Client: The target is a cupin domain-containing protein from Alphaproteobacteria: MVVASRSGAKLNMNIAALKEKLAADGFREIDVLEWEADRFNETHSHPYTARAYILSGTLTVDCGTEATTCGKGDEFTLEPNIPHTERAGPEGVKFVFGIKR

The starting antibody Fv, numbered sequentially along each chain, is: VH: DVQLQESGPSLVKPSQTLSLTCSVTGDSVTKNIWSWIRKFPGNRLEYMGYVDYAGYAYYNPSLKSRISITRDTSKNQYYLDLNSVTTEDTATYYCANLNFSYWGQGTLVTVSA VL: DIVLTQSPATLSVTPGNSVSLSCRASQSVGNYLHWYQQKSHESPRLLIKAASQRVSGIPSRFSGSGSGTDFTLSINSVETEDFGMYFCQQSKSVNPTFGGGTKLEIK

Co-folded model of the target and the binder:
Amino acid sequence: MVVASRSGAKLNMNIAALKEKLAADGFREIDVLEWEADRFNETHSHPYTARAYILSGTLTVDCGTEATTCGKGDEFTLEPNIPHTERAGPEGVKFVFGIKR
Amino acid sequence: DVQLQESGPSLVKPSQTLSLTCSVTGDSVTKNIWSWIRKFPGNRLEYMGYVDYAGYAYYNPSLKSRISITRDTSKNQYYLDLNSVTTEDTATYYCANLNFSYWGQGTLVTVSA
Amino acid sequence: DIVLTQSPATLSVTPGNSVSLSCRASQSVGNYLHWYQQKSHESPRLLIKAASQRVSGIPSRFSGSGSGTDFTLSINSVETEDFGMYFCQQSKSVNPTFGGGTKLEIK
């Protein structure tokens, strides 16, 4: 199951605070990624849960049945073993992510 | 301008491990998903697997447990190890990103006694 | 695995004429079908992505069409630099597969 979450309130965009939130939620290997405009990652999957907080730009995740676009302040969670594609928007995307095994 | 360069031996003996390096410039090995593909004599292409931005590796089931794809973030490189090779593993080996918009030049590896 | 069948295996053409290359998938790949050119001693070069989207820098004489299981690469007015191998590749599944290729050669 792919879960994209939009809180009604904007998240604090402080990278350190977002990393602490991920760690408190049990996520590890936390890092910041920045992808250029229109980067497209073809279909892939992984056995870990991925969670990301979008700092700028947009990221679209397509799981075949549904595509979800997340922008600044949004949280995205992807459950294990779901085949999906990823696309950065026309301004790229920057996000903090972590994985949970 | 992402550039990929394969390196490694051009000749490997049967039963040995084929080990190749892909050097990445213009992008970080931790910030993309990186693949190995091979092309056999007769022009058949086979996808071998990838390593993702969290270090997880996916392998083509046809290669079973013979394959390992790893990375070294400090050198900005990723690697292919293919164990227990036979002459049927003779091919040109390519590194590429996941959507195959960037390819290395390829390196021919011959497996023979 | 999704099998891609390319036809014909070899296509002989006089420069200036137009050709179409076929790729058929064993099951629907939607528009997740891509076309590559590979000349002797070179790496593959992406021409068409997502069935019909020409990549920046690719001449307009190349075009792609189709969806689902049947796809066509068209080359209008073939030029001498176009001779070589052409491959289709699907990215619908986690394990991408390639067609067997069509060799485009001078008649």
């Amino acid at each position: 199951m792919v879960v994209a979450s939009r809180s009604g309130a904007k998240l604090n965009m402080n990278i350190a605070a977002l990393k602490e939130k991920l760690a408190a939620d049990g996520f590890r290997e936390i890092d910041v990624l920045e992808w250029e405009a229109d980067r497209f990652n073809e279909t892939h999957s992984h056995p870990y849960t991925a969670r990301a907080y979008i700092l700028s730009g947009t990221l679209t995740v397509d799981c075949g049945t549904e595509a979800t676009t997340c922008g600044k302040g949004d949280e995205f969670t992807l459950e294990p073993n779901i085949p999906h594609t990823e696309r950065a928007g026309p301004e790229g995307v920057k996000f903090v992510f972590g994985i949970k095994r | 301008d992402v550039q990929l360069q394969e390196s490694g031996p051009s000749l490997v003996k049967p039963s040995q491990t084929l080990s190749l390096t892909c050097s990445v410039t213009g992008d970080s090995v931790t910030k993309n998903i990186w693949s190995w593909i091979r092309k056999f004599p007769g022009n058949r292409l086979e996808y071998m697997g990838y390593v993702d931005y969290a270090g997880y590796a996916y392998y083509n089931p046809s290669l079973k447990s013979r394959i390992s794809i790893t990375r070294d973030t400090s050198k900005n490189q990723y690697y292919l190890d293919l164990n227990s090779v036979t002459t049927e593993d003779t091919a040109t080996y390519y590194c590429a990103n996941l959507n195959f918009s960037y390819w290395g030049q390829g390196t021919l590896v011959t497996v023979s006694a | 695995d999704i099998v891609l069948t390319q036809s014909p295996a070899t296509l002989s053409v006089t420069p200036g004429n137009s050709v179409s290359l076929s790729c058929r998938a064993s099951q629907s790949v939607g528009n997740y079908l891509h076309w590559y050119q590979q000349k002797s001693h070179e790496s593959p070069r992406l021409l068409i992505k997502a069935a019909s989207q020409r990549v920046s820098g690719i001449p307009s004489r190349f075009s792609g069409s189709g969806s689902g299981t049947d796809f066509t690469l068209s080359i209008n007015s073939v030029e001498t630099e176009d001779f070589g191998m052409y491959f289709c590749q699907q990215s619908k599944s986690v394990n991408p597969t390639f067609g067997g290729g069509t060799k485009l050669e001078i008649k």

Consultant: All structures and outcomes here are computed predictions, and real binding may differ.

Client: The first candidate combines VH Tyr56Ser, Leu98Tyr and Asn99Lys. What do the original residues touch?

Consultant: Binder residues carry a VH or VL label; unlabelled ones are the target's. VH Tyr56 lies against His46, Pro47 and Tyr48, and VH Leu98 against Asn41, Glu42 and His44. VH Asn99 contacts Glu42 and hydrogen-bonds to the Phe40 backbone. The candidate is predicted to weaken binding greatly. New hydrogen bonds reach Arg101 and Thr43, but probably cannot offset the lost Phe40 bond and ring packing.

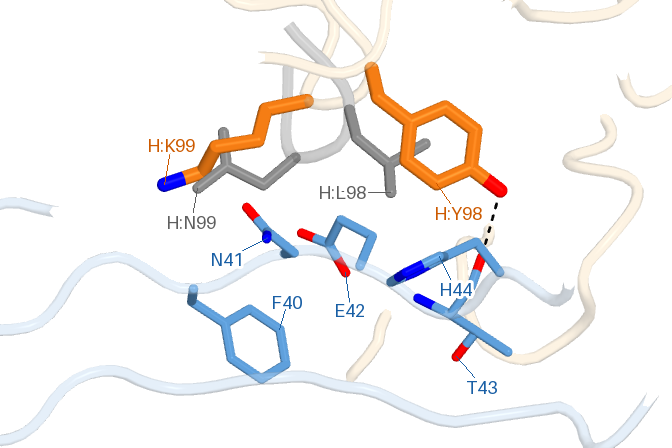
VH Leu98Tyr and Asn99Lys beside target Phe40 to His44, with old side chains gray, new ones orange and target residues blue. The close-ups each come from a single predicted structure, whose polar contacts are dashed; the text goes by what most predictions agree on, which may be fewer bonds.

Client: What about VL Ser91Arg?

Consultant: VL Ser91 hydrogen-bonds to Glu42 and, through its backbone, to Thr43. The change is predicted to strengthen binding, so it enters the working design. Arginine gives up the Glu42 bond but rests against that residue, while VH Asn99 gains a bond to the Glu42 backbone. A positive charge near this acid plausibly helps, though no salt bridge appears.

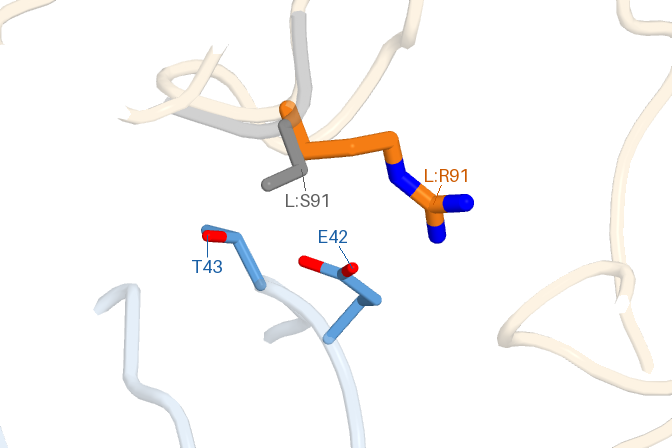
VL Ser91Arg with target Glu42 and Thr43.

Client: And VH Asn99Val with VL Arg91Lys and Ser93Arg?

Consultant: VH Asn99 now bonds to the backbones of Phe40 and Glu42, VL Arg91 contacts Glu42 and Thr43, and VL Ser93 grazes Thr43. Predicted binding weakens sharply. Lysine keeps the charge and contacts, and VL Arg93 adds little. Suspicion falls on valine, whose side chain cannot form hydrogen bonds.

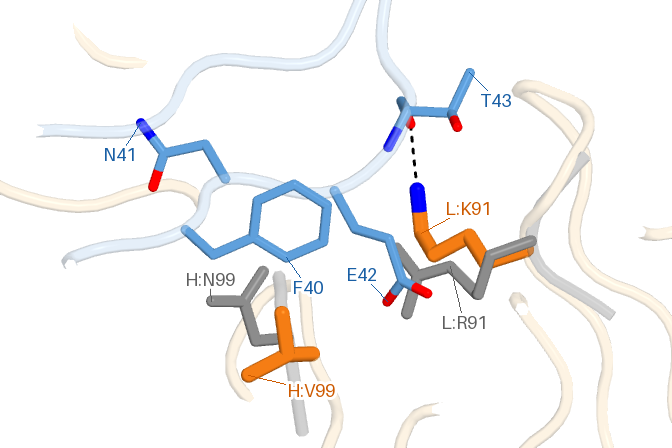
VH Asn99Val and VL Arg91Lys with target Phe40 to Thr43.

Client: How does VL Arg91Tyr fare alone?

Consultant: Replacing the arginine beside Glu42 is predicted to weaken binding severely. The ring adds contact with Phe40, but the charge goes, as does the bond from VH Asn99 to Glu42. Extra surface seems a poor substitute.

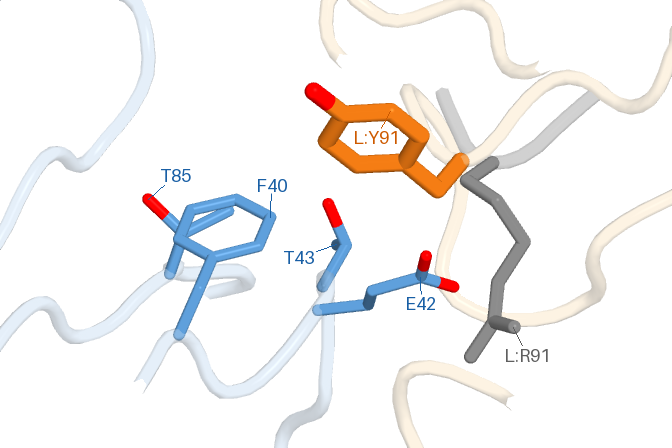
VL Arg91Tyr with target Phe40, Glu42, Thr43 and Thr85.

Client: Suppose we combine VH Lys31Val, VH Asn32Trp and VL Val94Tyr?

Consultant: VH Lys31 forms a salt bridge with Asp31 and also contacts Val32, Leu33 and Arg39. VH Asn32 bonds to Arg39, and VL Val94 sits against His44 and Pro83. Binding is expected to be far weaker. The Fv cannot be placed reliably, so contacts offer no explanation.

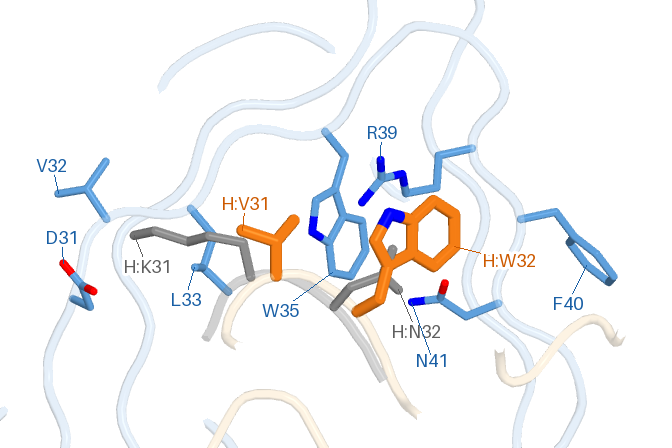
VH Lys31Val and Asn32Trp with target residues including Asp31, Leu33 and Arg39.

Client: What of VH Asn32Arg, Ile33Thr and Leu98Val?

Consultant: These replace the partner of Arg39 and two hydrophobic side chains touching His44. The prediction is much weaker binding, again with no trustworthy arrangement. An arginine might repel Arg39, and smaller residues might uncover His44, but that is conjecture.

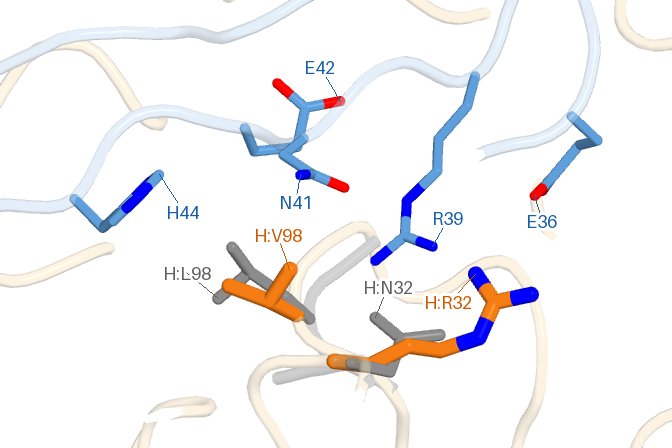
VH Leu98Val and Asn32Arg with target Glu36, Arg39, Asn41, Glu42 and His44.

Client: Does VH Tyr56Phe make a difference?

Consultant: The tyrosine covers His46, Pro47 and Tyr48. Predicted binding is about the same, and the working design keeps tyrosine. Phenylalanine makes the same contacts, suggesting the hydroxyl contributes little.

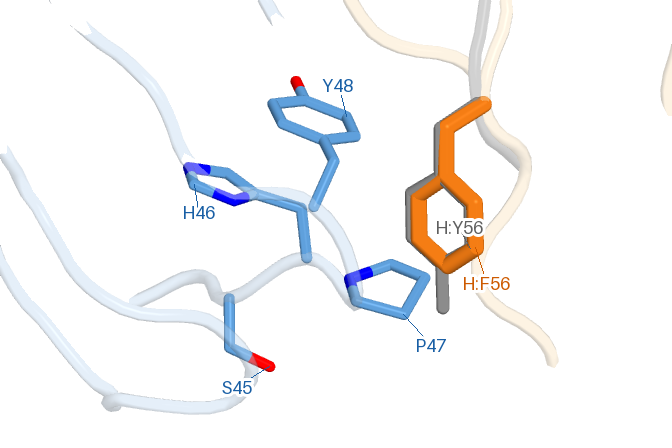
VH Tyr56Phe with target Ser45 to Tyr48.

Client: And VH Tyr56Phe together with VH Asn99His and VL Arg91Gly?

Consultant: Besides that ring, this alters two residues holding Glu42. It is predicted to weaken binding greatly. Histidine touches Phe40 and Glu42 without bonding to them, glycine retains only the Thr43 backbone bond, and phenylalanine slips off Tyr48. Since the ring change alone is neutral, the other two are likelier causes.

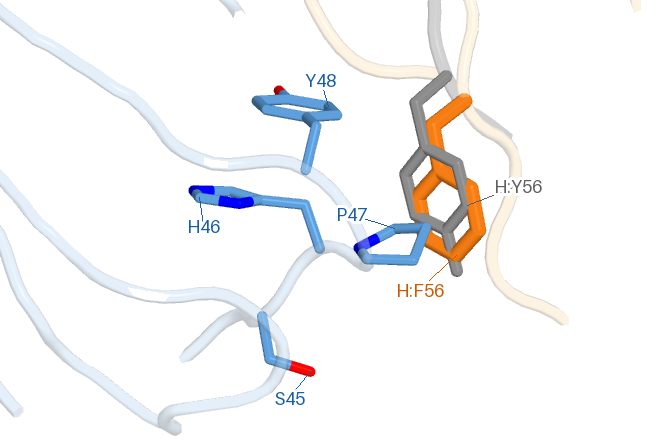
VH Tyr56Phe in this combination, with target Ser45 to Tyr48.

Client: What happens with VL Arg91Asn?

Consultant: Arginine contacts Glu42 alongside VL His34, which hydrogen-bonds to it. Here predicted binding weakens markedly. Asparagine makes its own Glu42 bond, but VL His34 loses its hold and VH Leu98 leaves Asn41. One new bond apparently costs the surrounding network.

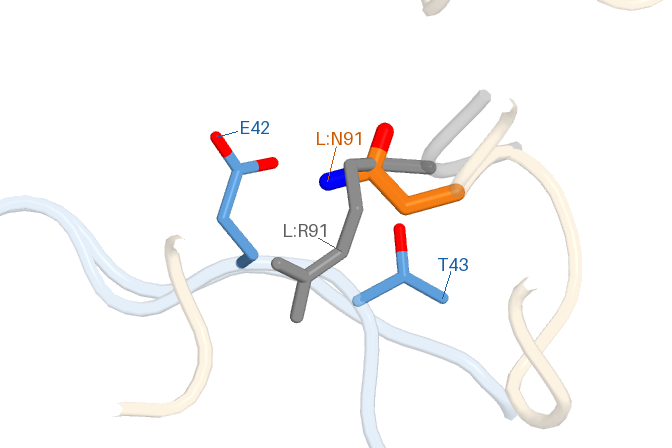
VL Arg91Asn with target Glu42 and Thr43.

Client: How about VH Tyr53Leu?

Consultant: That tyrosine nestles against Leu33, Trp35 and Phe97 and bonds to Glu86. Predicted binding hardly moves, and the change is not kept. Leucine only brushes Leu33 and Trp35, while the VH Ala54 backbone gains a bond to Arg101. That may compensate, or the ring may matter less than it appears to.

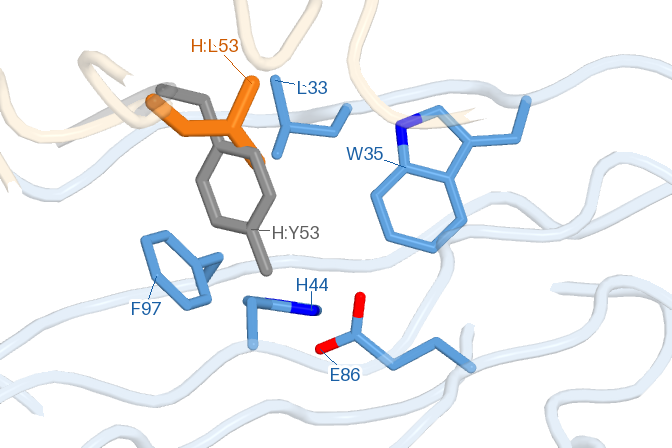
VH Tyr53Leu with target Leu33, Trp35, His44, Glu86 and Phe97.

Client: What if VH Tyr53Leu comes with VH Lys31Arg and Tyr50Asn?

Consultant: VH Lys31 pairs with Asp31, while VH Tyr50 touches His44 and bonds to the Ser45 backbone. This candidate is predicted to strengthen binding, and all three changes join the working design. VH Arg31 forms a salt bridge with Glu36, despite lying near the like-charged Arg39. VH Asn50 makes no lasting contact, VH Tyr56 trades His46 for Ile99, and VL Val94 reaches Ser45. The new charge pair or the repacking could be responsible.

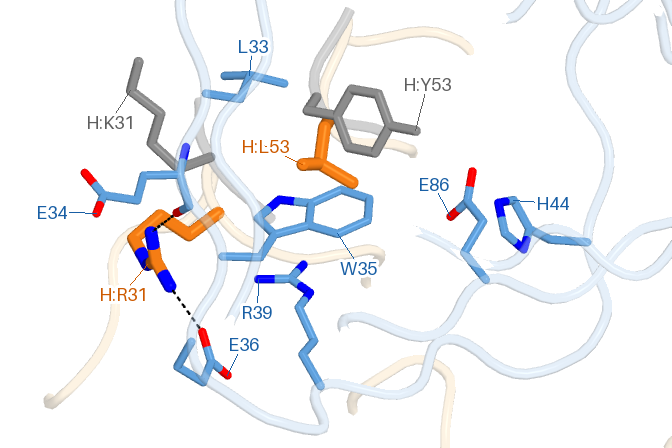
VH Tyr53Leu and Lys31Arg with target residues including Trp35, Glu36 and Arg39.

Client: And VH Asn32Asp and Ala54Val with VL Asn95Ala?

Consultant: VH Asn32 bonds to Arg39, VH Ala54 touches Tyr48, and VL Asn95 has no persistent partner. Stronger binding is predicted, so all three carry forward. Valine reaches Phe97 as well as Tyr48, aspartate only skims Arg39, and VL Ala95 stays clear of the target. Better hydrophobic filling is a reasonable guess, though no change is tested separately.

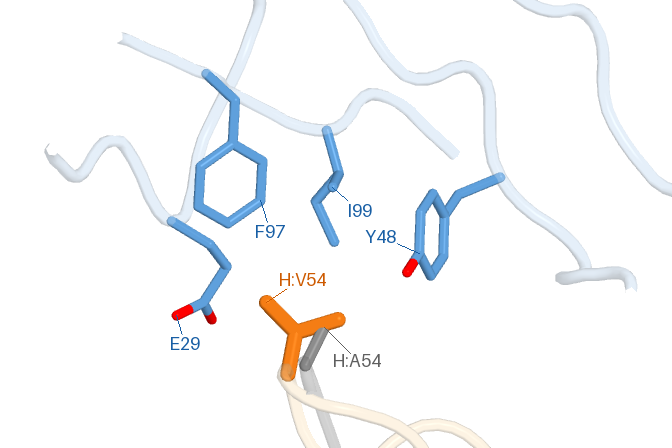
VH Ala54Val with target Glu29, Tyr48, Phe97 and Ile99.

Client: What do VH Leu53Tyr, Tyr56Gly and Asn99Ala do?

Consultant: VH Leu53 rests on Trp35, VH Tyr56 covers Pro47, Tyr48 and Ile99, and VH Asn99 bonds to Phe40 and Glu42. The set is predicted to weaken binding drastically. VH Tyr53 regains its earlier contacts and VH Asp32 pairs with Arg39, but glycine and alanine scarcely reach the target, which probably outweighs those gains.

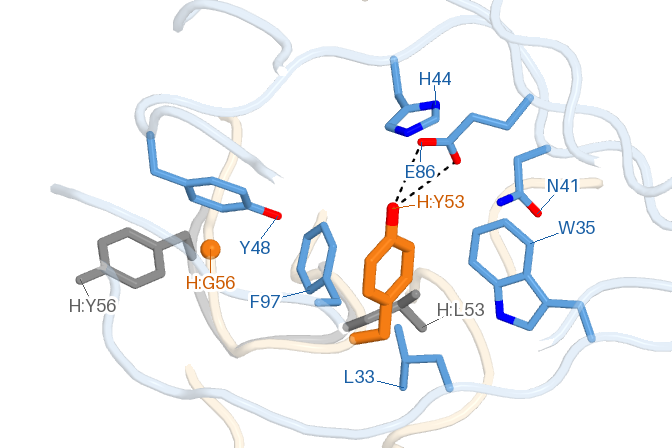
VH Leu53Tyr and Tyr56Gly with target residues including Trp35, Tyr48, Glu86 and Phe97.

Client: What about VH Ala57Glu with VL Tyr32Phe and Arg91Ser?

Consultant: VH Ala57 grazes Pro47, VL Tyr32 grazes Asp62, and VL Arg91 lies against Glu42. Binding is expected to weaken. Glutamate adds little and phenylalanine meets Thr85. Serine restores its Glu42 bond, but VL His34 packs less closely there and VL Val94 leaves Ser45. The result fits the earlier preference for arginine over serine.

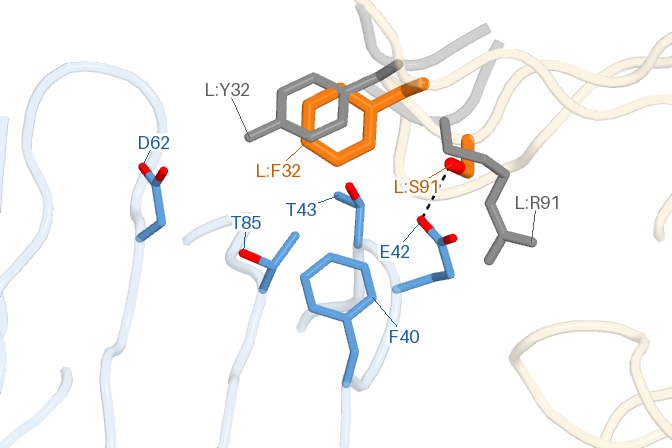
VL Arg91Ser and Tyr32Phe with target Phe40, Glu42, Thr43, Asp62 and Thr85.

Client: And VH Leu98Trp alone?

Consultant: Leucine fits against Asn41, Glu42 and His44. The change is predicted to weaken binding greatly. Tryptophan bonds to the Glu42 and Thr43 backbones, and VH Asp32 pairs with Arg39, so the contacts do not readily explain the loss. Like tyrosine earlier, it loses Asn41 and may simply fit this spot poorly.

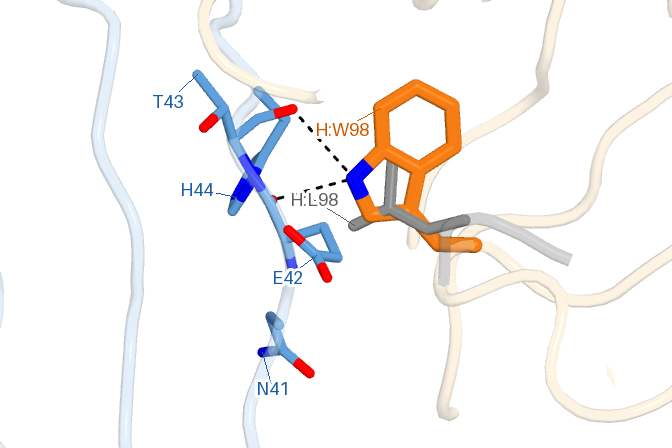
VH Leu98Trp with target Asn41 to His44.

Client: What about VH Asp52Gly with VL Arg91Trp and Val94Met?

Consultant: VH Asp52 hydrogen-bonds to Tyr48, VL Arg91 contacts Glu42 and Thr43, and VL Val94 touches His44, Ser45 and Pro83. Predicted binding is far weaker. Both larger residues add contact with Thr43, but glycine abandons Tyr48, VH Arg31 loses Glu36, and VH Tyr56 leaves Ile99. These losses and the missing arginine may all contribute.

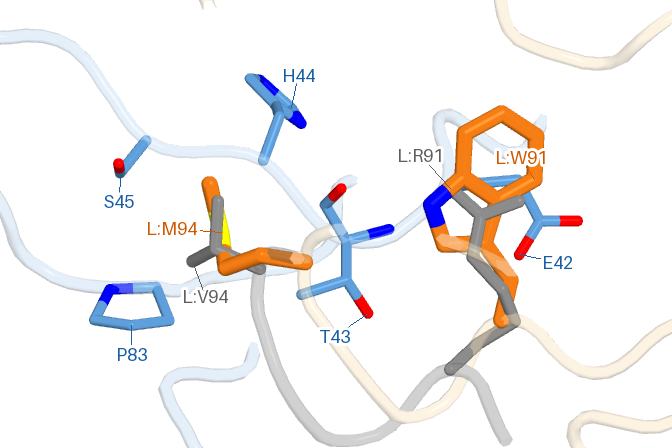
VL Val94Met and Arg91Trp with target Glu42 to Ser45 and Pro83.

Client: Which design comes out best overall?

Consultant: The working design, with VH Lys31Arg, Asn32Asp, Tyr50Asn, Tyr53Leu and Ala54Val, plus VL Ser91Arg and Asn95Ala. It is predicted to bind far more strongly than the start, with a confidently modelled interface: VH: DVQLQESGPSLVKPSQTLSLTCSVTGDSVTRDIWSWIRKFPGNRLEYMGNVDLVGYAYYNPSLKSRISITRDTSKNQYYLDLNSVTTEDTATYYCANLNFSYWGQGTLVTVSA VL: DIVLTQSPATLSVTPGNSVSLSCRASQSVGNYLHWYQQKSHESPRLLIKAASQRVSGIPSRFSGSGSGTDFTLSINSVETEDFGMYFCQQRKSVAPTFGGGTKLEIK

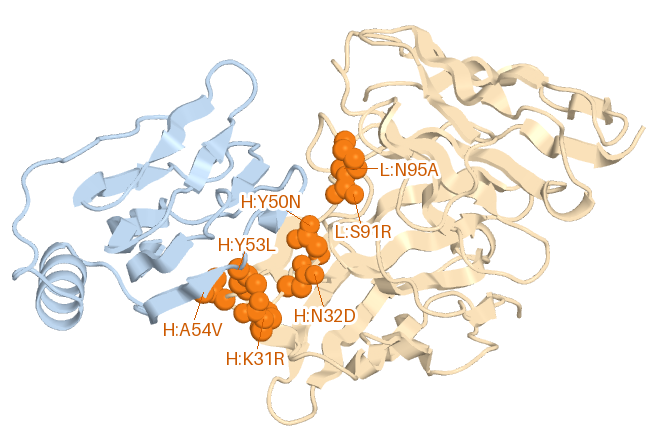
The whole final complex, with the target pale blue, the binder pale orange and side chains that differ from the start as orange spheres.

Client: So what does this target want from a binder?

Consultant: The predictions favor a close fit around the Phe40 to His44 loop, especially Glu42. That means arginine at VL 91 beside VL His34, asparagine at VH 99 bonding to the target backbone, and leucine at VH 98. VH Ile33 and VL Val94 add hydrophobic contact with His44.

Around Tyr48, Phe97 and Ile99, they favor an aromatic ring at VH 56, with valine at VH 54 and a hydrogen-bonding aspartate at VH 52. Arginine at VH 31 supplies a salt bridge to Glu36. Support for these comes mostly from combined changes. VH 53 accepts tyrosine or leucine.

They disfavor neutral residues at VL 91, aromatics at VH 98 and, less certainly, replacing VH Asn99, stripping the ring from VH 56 or putting bulky residues at VH 32. Added contacts are no guarantee of stronger predicted binding, particularly when they disturb the network around Glu42.